The surface this binder covers on its target, a bacterial acyltransferase, is made mostly of loops, with stretches of strand and helix alongside. Acidic side chains are scattered across it, among nonpolar and basic ones. The binder is an 83-residue minibinder that meets it mainly through helices 1 and 4.

Target sequence: MIDLTNHTLGKTDQLLEVDLKEDLQQLILTMSQQAKQRILIFSHHLEQCLFDNDELYEALKLLAIKNQRTHIHILLQDIKPITTKGHRLLKLARRISSHISIKLTAKEHQDIFETFLIFDNSAYILHTHPERYDALGNFYDPLKTKHLSEQFEEIWQRGIVDSSLRRLSL

Starting binder: MSEEELRALRRRGNRLFHEAWPYRYRGDPSRREEARKQLGLFILEIDPEVPEELRRAAEEGVSDELINAAKRVYLEAIRRRSR

Folding the sequences together gives this model.
């Protein structure tokens, strides 16, 4: 497993390369636990092996309730897996809808191959191979993070809040 | 191709795309320009039968408009080598 004990979000400028599931899981969790302002997630379908666990759920919950300015935006190319099979983060987003939002990408954005996560304003994880766990990340790279944030916002702006993402009611 | 060789190929490709992607990246311009040329040569190396515009990119560098097409070629080439 990758050792991240000396990596601090917003400080440690070191390009990290991972290609094992467990290392990518640990990278996502460690950056999420250190985030103070926001987490932006652009993913294919919020893959359960990476995102559907208690540790990440707690990290995102704590960030979302930290203060009135924190937010988590989740942008997905395919929402069917989480709406049909369930997902802890979908449940969380429904509970804390003022701070956690999920959108489906518009049609023109559904064939983007590389997905990514952004933490605060200076950290990222770039998931570089859709069928593997290859990823690049940096705890501090404000320039690259700014460019990814601009890409995220462009896609988010046209994103769709599908009715199936809403809280189930009777 | 051996598992070790395939992993090295993936690491090489991932780094080249990182230096050239996203296409609005404003890092070190000389490194990005060099990465774009190396990406073009890499694409031609892994798939000599690419479309003309990507074939020309080996000489001129992969443009922002062609990075998605280059990525598709790269991912398919890795898939073929993985079976």
């Amino acid at each position: 497993m990758i050792d991240l004990t000396n990596h601090t979000l917003g400080k440690t400028d070191q390009l990290l390369e991972v290609d094992l599931k467990e290392d990518l899981q640990q990278l996502i969790l460690t950056m999420s636990q250190q985030a103070k302002q926001r987490i932006l997630i652009f993913s294919h379908h919020l893959e359960q092996c990476l995102f559907d666990n208690d540790e990440l759920y707690e990290a995102l919950k704590l960030l979302a309730i930290k203060n009135q300015r924190t937010h988590i935006h989740i942008l997905l190319q395919d929402i069917k897996p989480i709406t049909t099979k369930g997902h802890r983060l979908l449940k969380l987003a429904r509970r804390i809808s003022s701070h956690i939002s999920i959108k489906l990408t518009a049609k023109e954005h559904q064939d983007i191959f590389e997905t990514f996560l952004i933490f605060d304003n200076s950290a990222y994880i770039l998931h570089t191979h859709p069928e593997r766990y290859d990823a690049l990340g940096n705890f501090y790279d404000p320039l690259k993070t700014k460019h990814l944030s601009e890409q995220f916002e462009e896609i988010w702006q046209r994103g769709i809040v599908d009715s199936s993402l809403r809280r189930l009611s009777l | 191709m051996s598992e070790e060789e395939l992993r090295a190929l993936r690491r090489r490709g991932n780094r080249l795309f990182h230096e050239a992607w996203p296409y609005r990246y404003r890092g070190d311009p000389s490194r990005r320009e060099e990465a774009r040329k190396q990406l073009g040569l890499f694409i031609l190396e892994i798939d000599p039968e690419v479309p003309e515009e990507l074939r020309r990119a080996a000489e001129e560098g992969v443009s922002d408009e062609l990075i998605n097409a280059a990525k598709r070629v790269y991912l398919e080439a890795i898939r073929r080598r993985s079976r």

All structures here are computed rather than measured, as is every verdict on whether a swap strengthens, weakens or maintains binding. Each mutant is made from the parent, the best design so far, and compared with it. Swaps always refer to the binder.

How does R10Y look for binding?

Result: Poor; predicted binding deteriorates. In helix 1 of the parent, Arg10 forms salt bridges with the target's Asp19 and Asp134, despite lying against the like-charged Arg132. The mutant cannot be placed reliably on the target. Neutral tyrosine would remove that repulsion, but the attraction to the acids probably matters more.

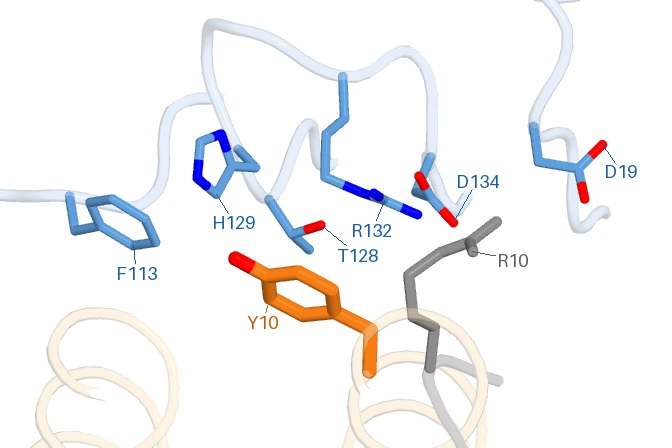
R10Y, with the old side chain gray, the new one orange and target residues, including Asp19, Arg132 and Asp134, blue. Dashes in these pictures mark polar contacts in a single prediction; a bond that most other predictions lack is treated as absent in the text.

Does R7P raise, lower or preserve binding to the target?

Result: It is predicted to lower it. The binder's Arg7 rests against the target's Asp19 in a salt bridge, and with proline no dependable pose emerges. Proline has no charge and tends to disrupt helices, so either effect could be responsible.

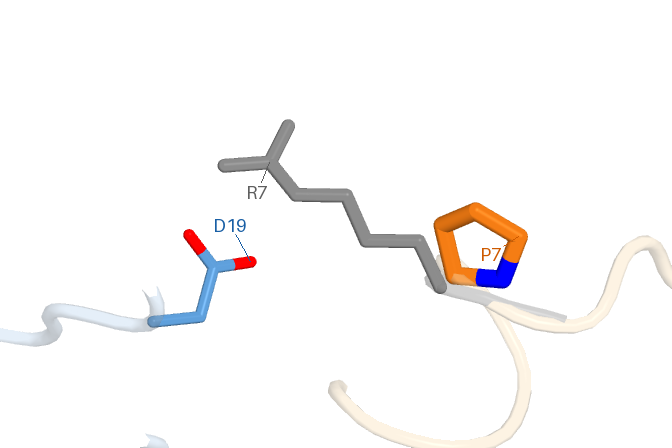
R7P, overlaid on the parent's pose, beside the target's Asp19.

Could R15F together with R79K tighten the binder's hold?

Result: No, the pair is expected to loosen it. In the parent, Arg15 of helix 1 pairs with the target's Glu17, and Arg79 of helix 4 with its Glu131. The mutant's placement is uncertain. Phenylalanine gives up a charge that lysine keeps, making R15F the likelier cause, but neither swap is tested alone.

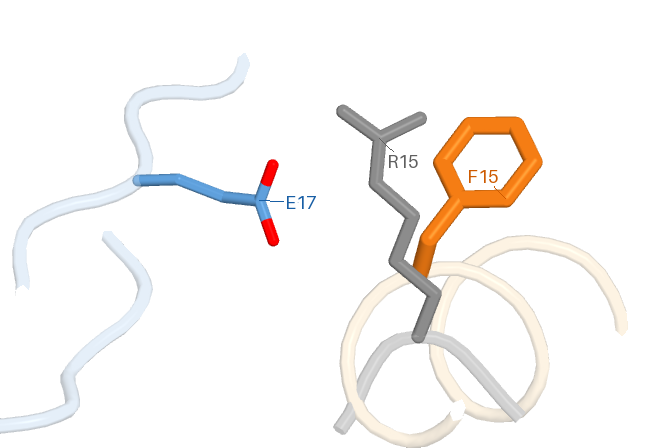
R15F with the target's Glu17.

Would R72V make the binder bind any differently from the parent?

Result: Yes, more weakly, by prediction. Arg72 in helix 4 lies against the target's Phe113, and the mutant has no well-defined pose. Valine may be too short to reach the ring, and its branched side chain is also less suited to a helix.

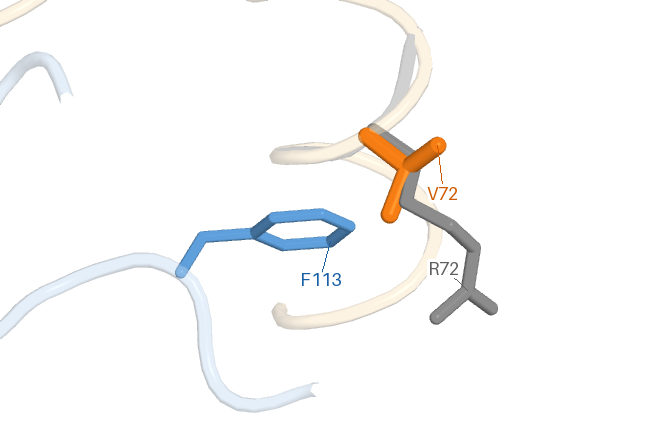
R72V, superimposed on the parent's pose, with the target's Phe113.

Is the L6E mutant an improvement over the parent?

Result: No, its computed binding is on par, and the swap is not kept. Leucine and glutamate alike only graze the target's Arg132 from this spot in helix 1, which may explain the tolerance. Elsewhere, the binder's Tyr23 and Tyr74 gain contacts with the target's Lys144 and His129 respectively, while its His18 loses a hydrogen bond to the target's Tyr124.

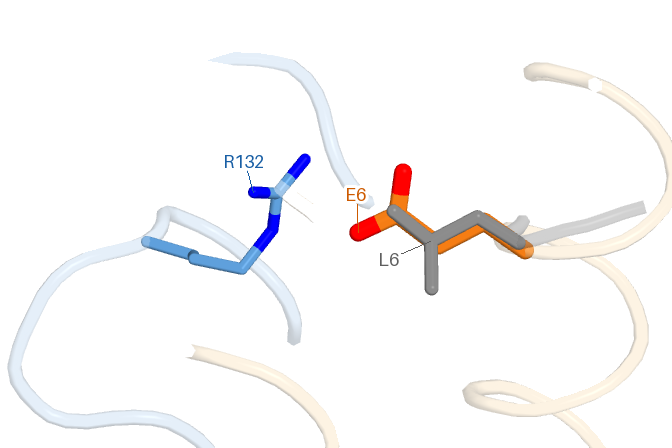
L6E near the target's Arg132.

Is the K71Q mutant worth pursuing?

Result: No, it is predicted to bind worse. Lys71 in helix 4 makes a salt bridge with the target's Glu114 and a hydrogen bond to the backbone of its Thr128. With glutamine, the binder's position is unresolved. Glutamine can still donate hydrogen bonds, so the missing charge or shorter reach is the probable cost.

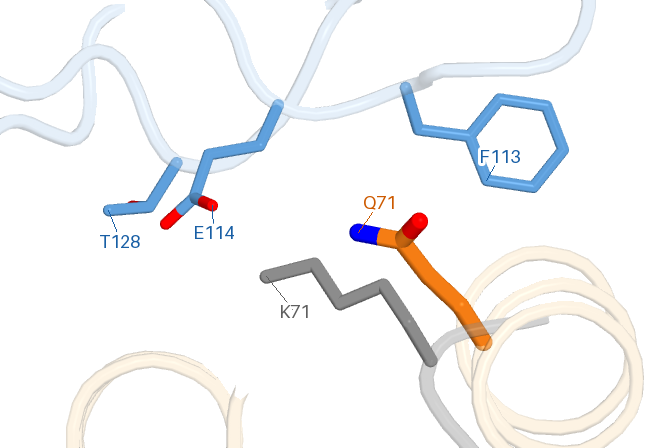
K71Q with the target's Phe113, Glu114 and Thr128.

How does P22F look for binding?

Result: Unremarkable, with modelled binding about the same, so the starting design remains the parent. Pro22, in a binder loop, has no lasting contact, whereas phenylalanine leans on the target's Lys144. Other contacts shift: the binder's His18, for example, trades the target's Leu15 and Tyr124 for Leu126 and Lys144. Gains and losses may cancel.

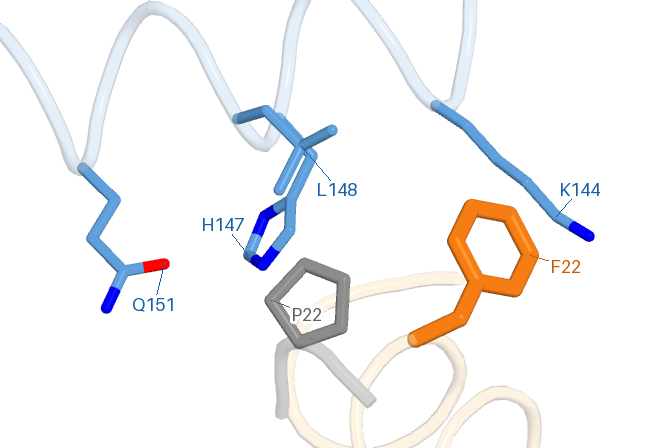
P22F with the target's Lys144, His147, Leu148 and Gln151.

Does combining Y74H and L75F raise, lower or preserve binding?

Result: It raises predicted binding, and this mutant becomes the parent. In helix 4, Tyr74 has no steady partner, and histidine just brushes the target's His129. The binder's Leu75 touches the target's Phe113, His129 and Pro130; phenylalanine keeps Phe113 and Pro130, whose rings plausibly suit an aromatic neighbour. Helix 1 also adjusts, with Arg11 reaching the target's Glu17 and Arg10 losing its salt bridge to the target's Asp19. Neither swap can be credited alone.

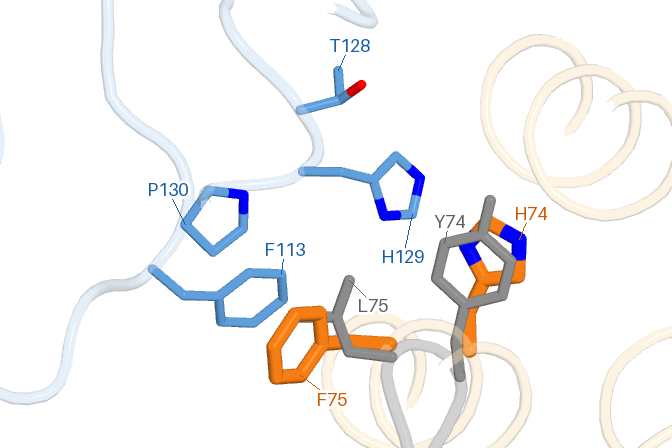
Y74H and L75F with the target's Phe113, Thr128, His129 and Pro130.

Could R7Y boost the binder's affinity?

Result: No, predicted affinity falls sharply. The binder's Arg7 still pairs with the target's Asp19 in the new parent, and the mutant finds no convincing pose. Tyrosine fits a helix much better than proline does, so the two results together point to the lost salt bridge.

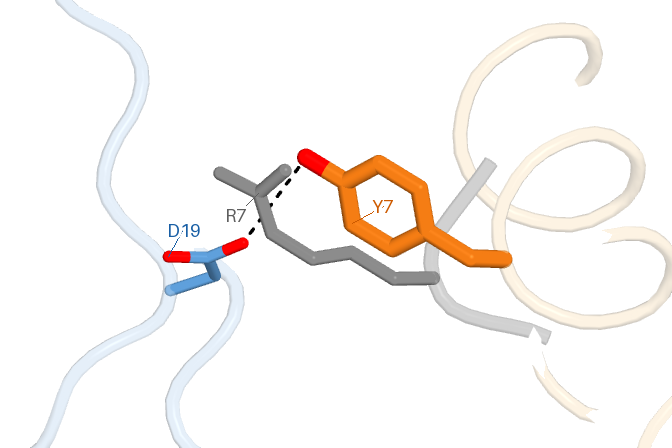
R7Y beside the target's Asp19.

Would D64L leave the binder holding the target any differently?

Result: Yes, it is expected to hold far more weakly. Asp64 in helix 4 has no consistent contact with the target, yet the mutant cannot be positioned with confidence. The contacts do not explain this loss.

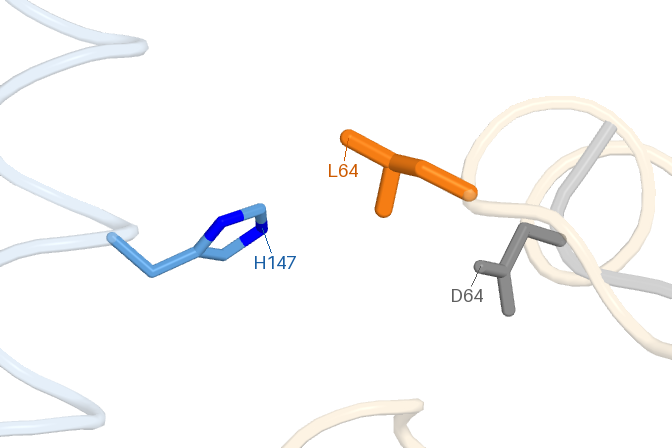
D64L, overlaid on the parent's pose, with the target's His147.

Does the K71R mutant improve on the parent?

Result: No, it is a step backward in computed binding. Arginine keeps the salt bridge to the target's Glu114 and also touches its Thr128. Nearby contacts rearrange, including a new salt bridge from the binder's Arg72 to the target's Asp111. Nothing here clearly accounts for the decline, though the site may prefer lysine's smaller tip.

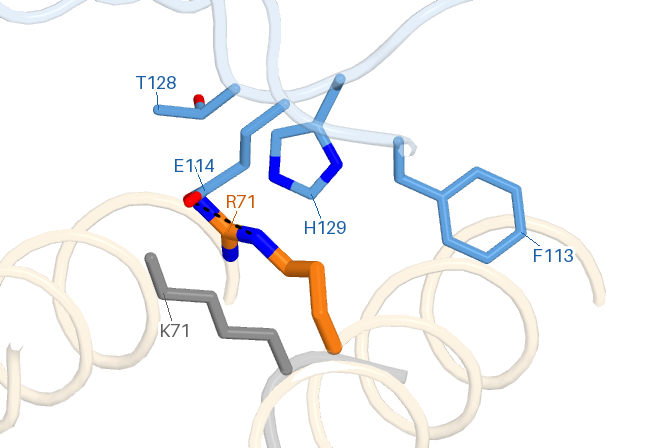
K71R with the target's Phe113, Glu114, Thr128 and His129.

Is the mutant carrying R7Y and D28K worth pursuing?

Result: No, it is predicted to bind far worse, and its pose is unsettled. Tyrosine again removes the charge facing the target's Asp19, while Asp28, in a binder loop, has no regular target contact. R7Y alone causes a large drop, and D28K does not rescue it.

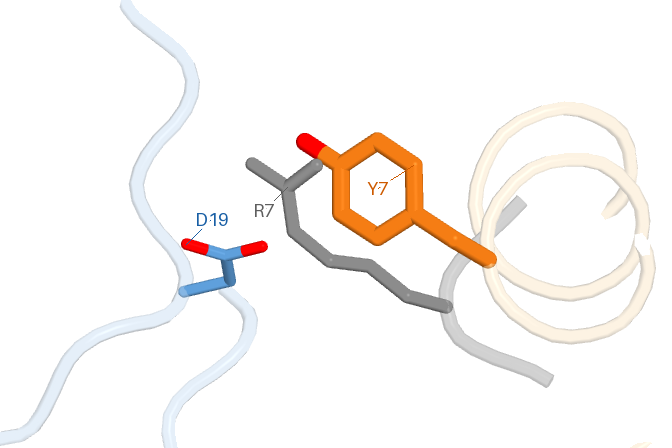
The R7Y swap of the double mutant, with the target's Asp19.

How do N14T and F75Q look together?

Result: Very poor; modelled binding deteriorates greatly. Asn14 in helix 1 hydrogen-bonds to the target's Thr128 and His129, and the binder's Phe75 sits against the target's Phe113 and Pro130. The mutant has no trustworthy pose. A polar site and a nonpolar one change at once, so their effects cannot be separated here.

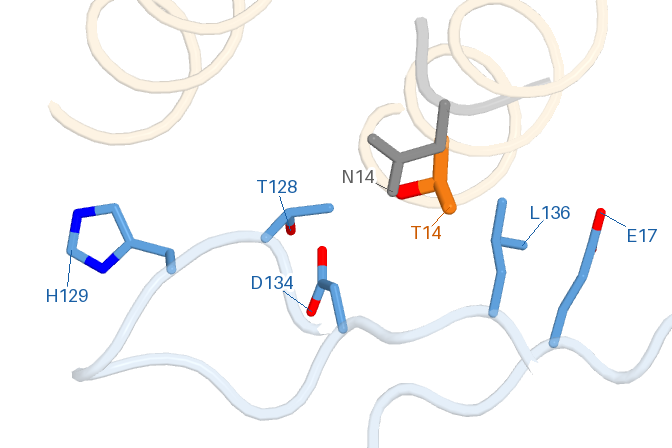
The N14T swap of the double mutant, with the target's Thr128, His129 and Asp134.

Does N14T alone raise, lower or preserve binding?

Result: It lowers predicted binding steeply, even with the binder's Phe75 intact, and again the placement is unclear. Threonine is polar, but it is shorter than asparagine and branches near the backbone. It probably cannot reproduce the amide's hydrogen bonds to the target's Thr128 and His129.

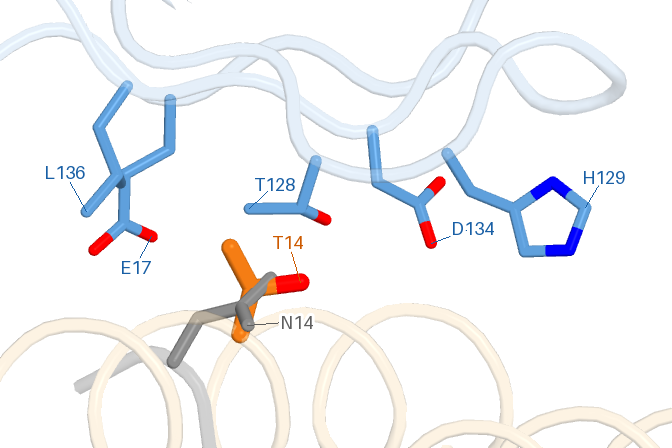
N14T with the target's Glu17, Thr128, His129, Asp134 and Leu136.

Could K71L strengthen binding?

Result: No, it is expected to weaken it greatly. Leucine cannot form lysine's salt bridge with the target's Glu114, and no reliable complex emerges. Since glutamine and arginine also fall short, the position seems to need both lysine's charge and its shape.

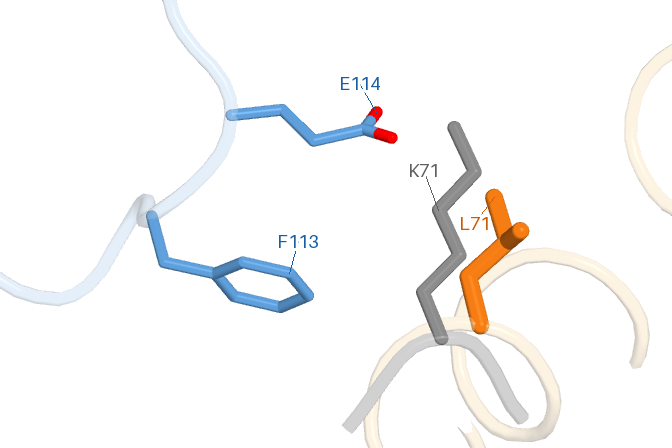
K71L, laid over the parent's pose, with the target's Phe113 and Glu114.

Would W21E make the binder bind any differently from the parent?

Result: Yes, far more strongly by prediction, and this mutant becomes the parent. Before the swap, Trp21 in the binder's loop lies across Leu143, Lys144 and His147 of a target helix. Glutamate stays against Lys144 and adds a salt bridge to it, while the binder's Tyr23 settles onto the patch that tryptophan vacates. The loop thus appears to gain a charge pair without leaving that surface bare.

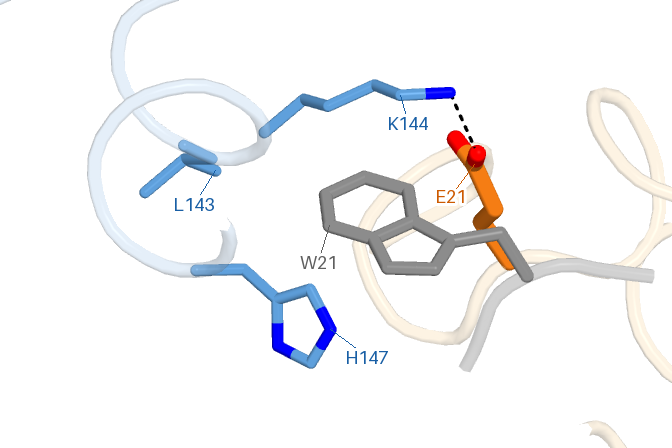
W21E with the target's Leu143, Lys144 and His147.

Is the mutant with R15A and E21R an improvement over the parent?

Result: No, predicted binding takes a large step backward, with no clear pose. Alanine cannot keep the salt bridge from the binder's Arg15 to the target's Glu17, and E21R puts a positive charge where the parent meets the target's Lys144. Either or both could be to blame.

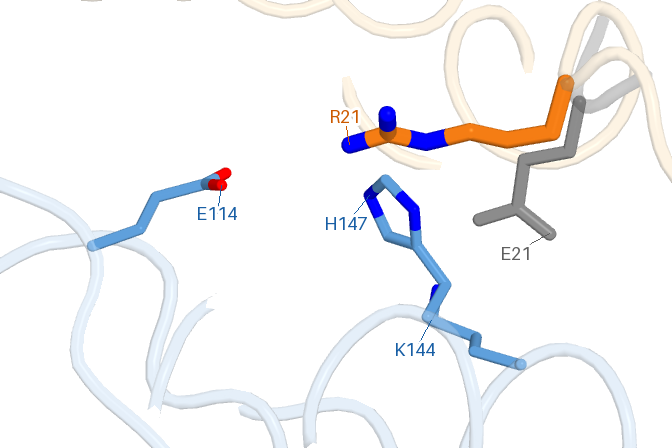
E21R, superimposed on the parent's pose, with the target's Glu114, Lys144 and His147.

Is the combination of R7K and E21W worth pursuing?

Result: No, it is computed to bind far worse, and its position is uncertain. E21W gives up the salt bridge to the target's Lys144 and reverses a large gain, which could explain the drop. Lysine retains the charge that the binder's Arg7 offers the target's Asp19, but its own effect is not isolated.

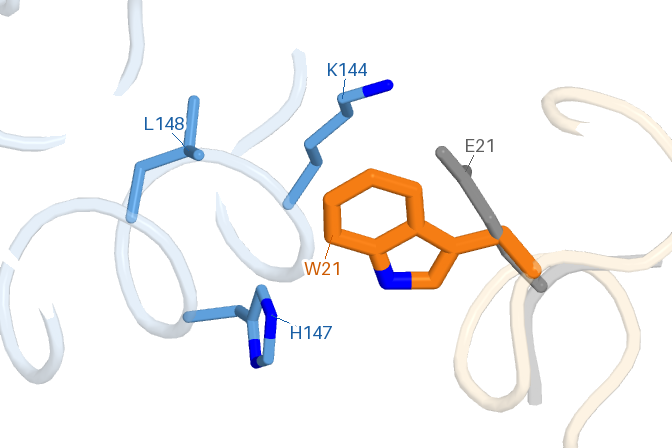
E21W, overlaid on the parent's pose, with the target's Lys144, His147 and Leu148.

The best design overall carries W21E, Y74H and L75F. It has a confidently modelled interface and is predicted to bind far better than the starting binder.

Final binder: MSEEELRALRRRGNRLFHEAEPYRYRGDPSRREEARKQLGLFILEIDPEVPEELRRAAEEGVSDELINAAKRVHFEAIRRRSR

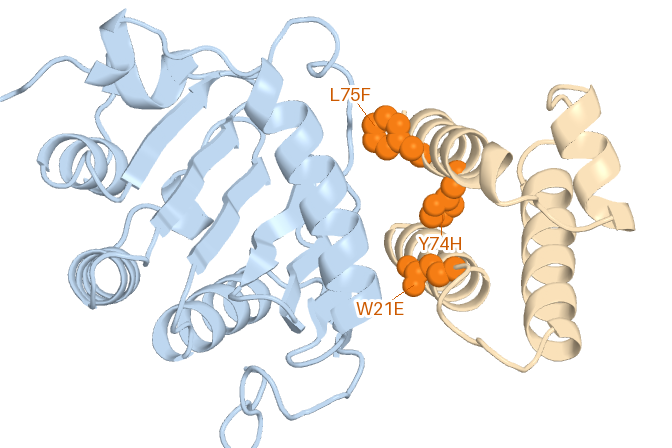
The final complex, with the target pale blue, the binder pale orange and the side chains changed by W21E, Y74H and L75F as orange spheres.

What does this target want from a binder?

The predictions favor charges matched to each part of the surface. Along helix 1, Arg7, Arg10, Arg11 and Arg15 face the acidic patch formed by the target's Glu17, Asp19 and Asp134, while Asn14 supplies an amide for the target's Thr128. In helix 4, they favor lysine at 71 opposite the target's Glu114, arginine at 72 against its Phe113, and the His74 and Phe75 pair, with the phenyl ring on the target's Phe113 and Pro130. In the binder's loop, glutamate at 21 suits the target's Lys144, with Tyr23 covering the helix around it.

They argue against removing or reversing these charges, placing proline at binder position 7, or replacing the binder's Asp64 with leucine. Even similar side chains deserve caution, since arginine at 71 and threonine at 14 both weaken predicted binding.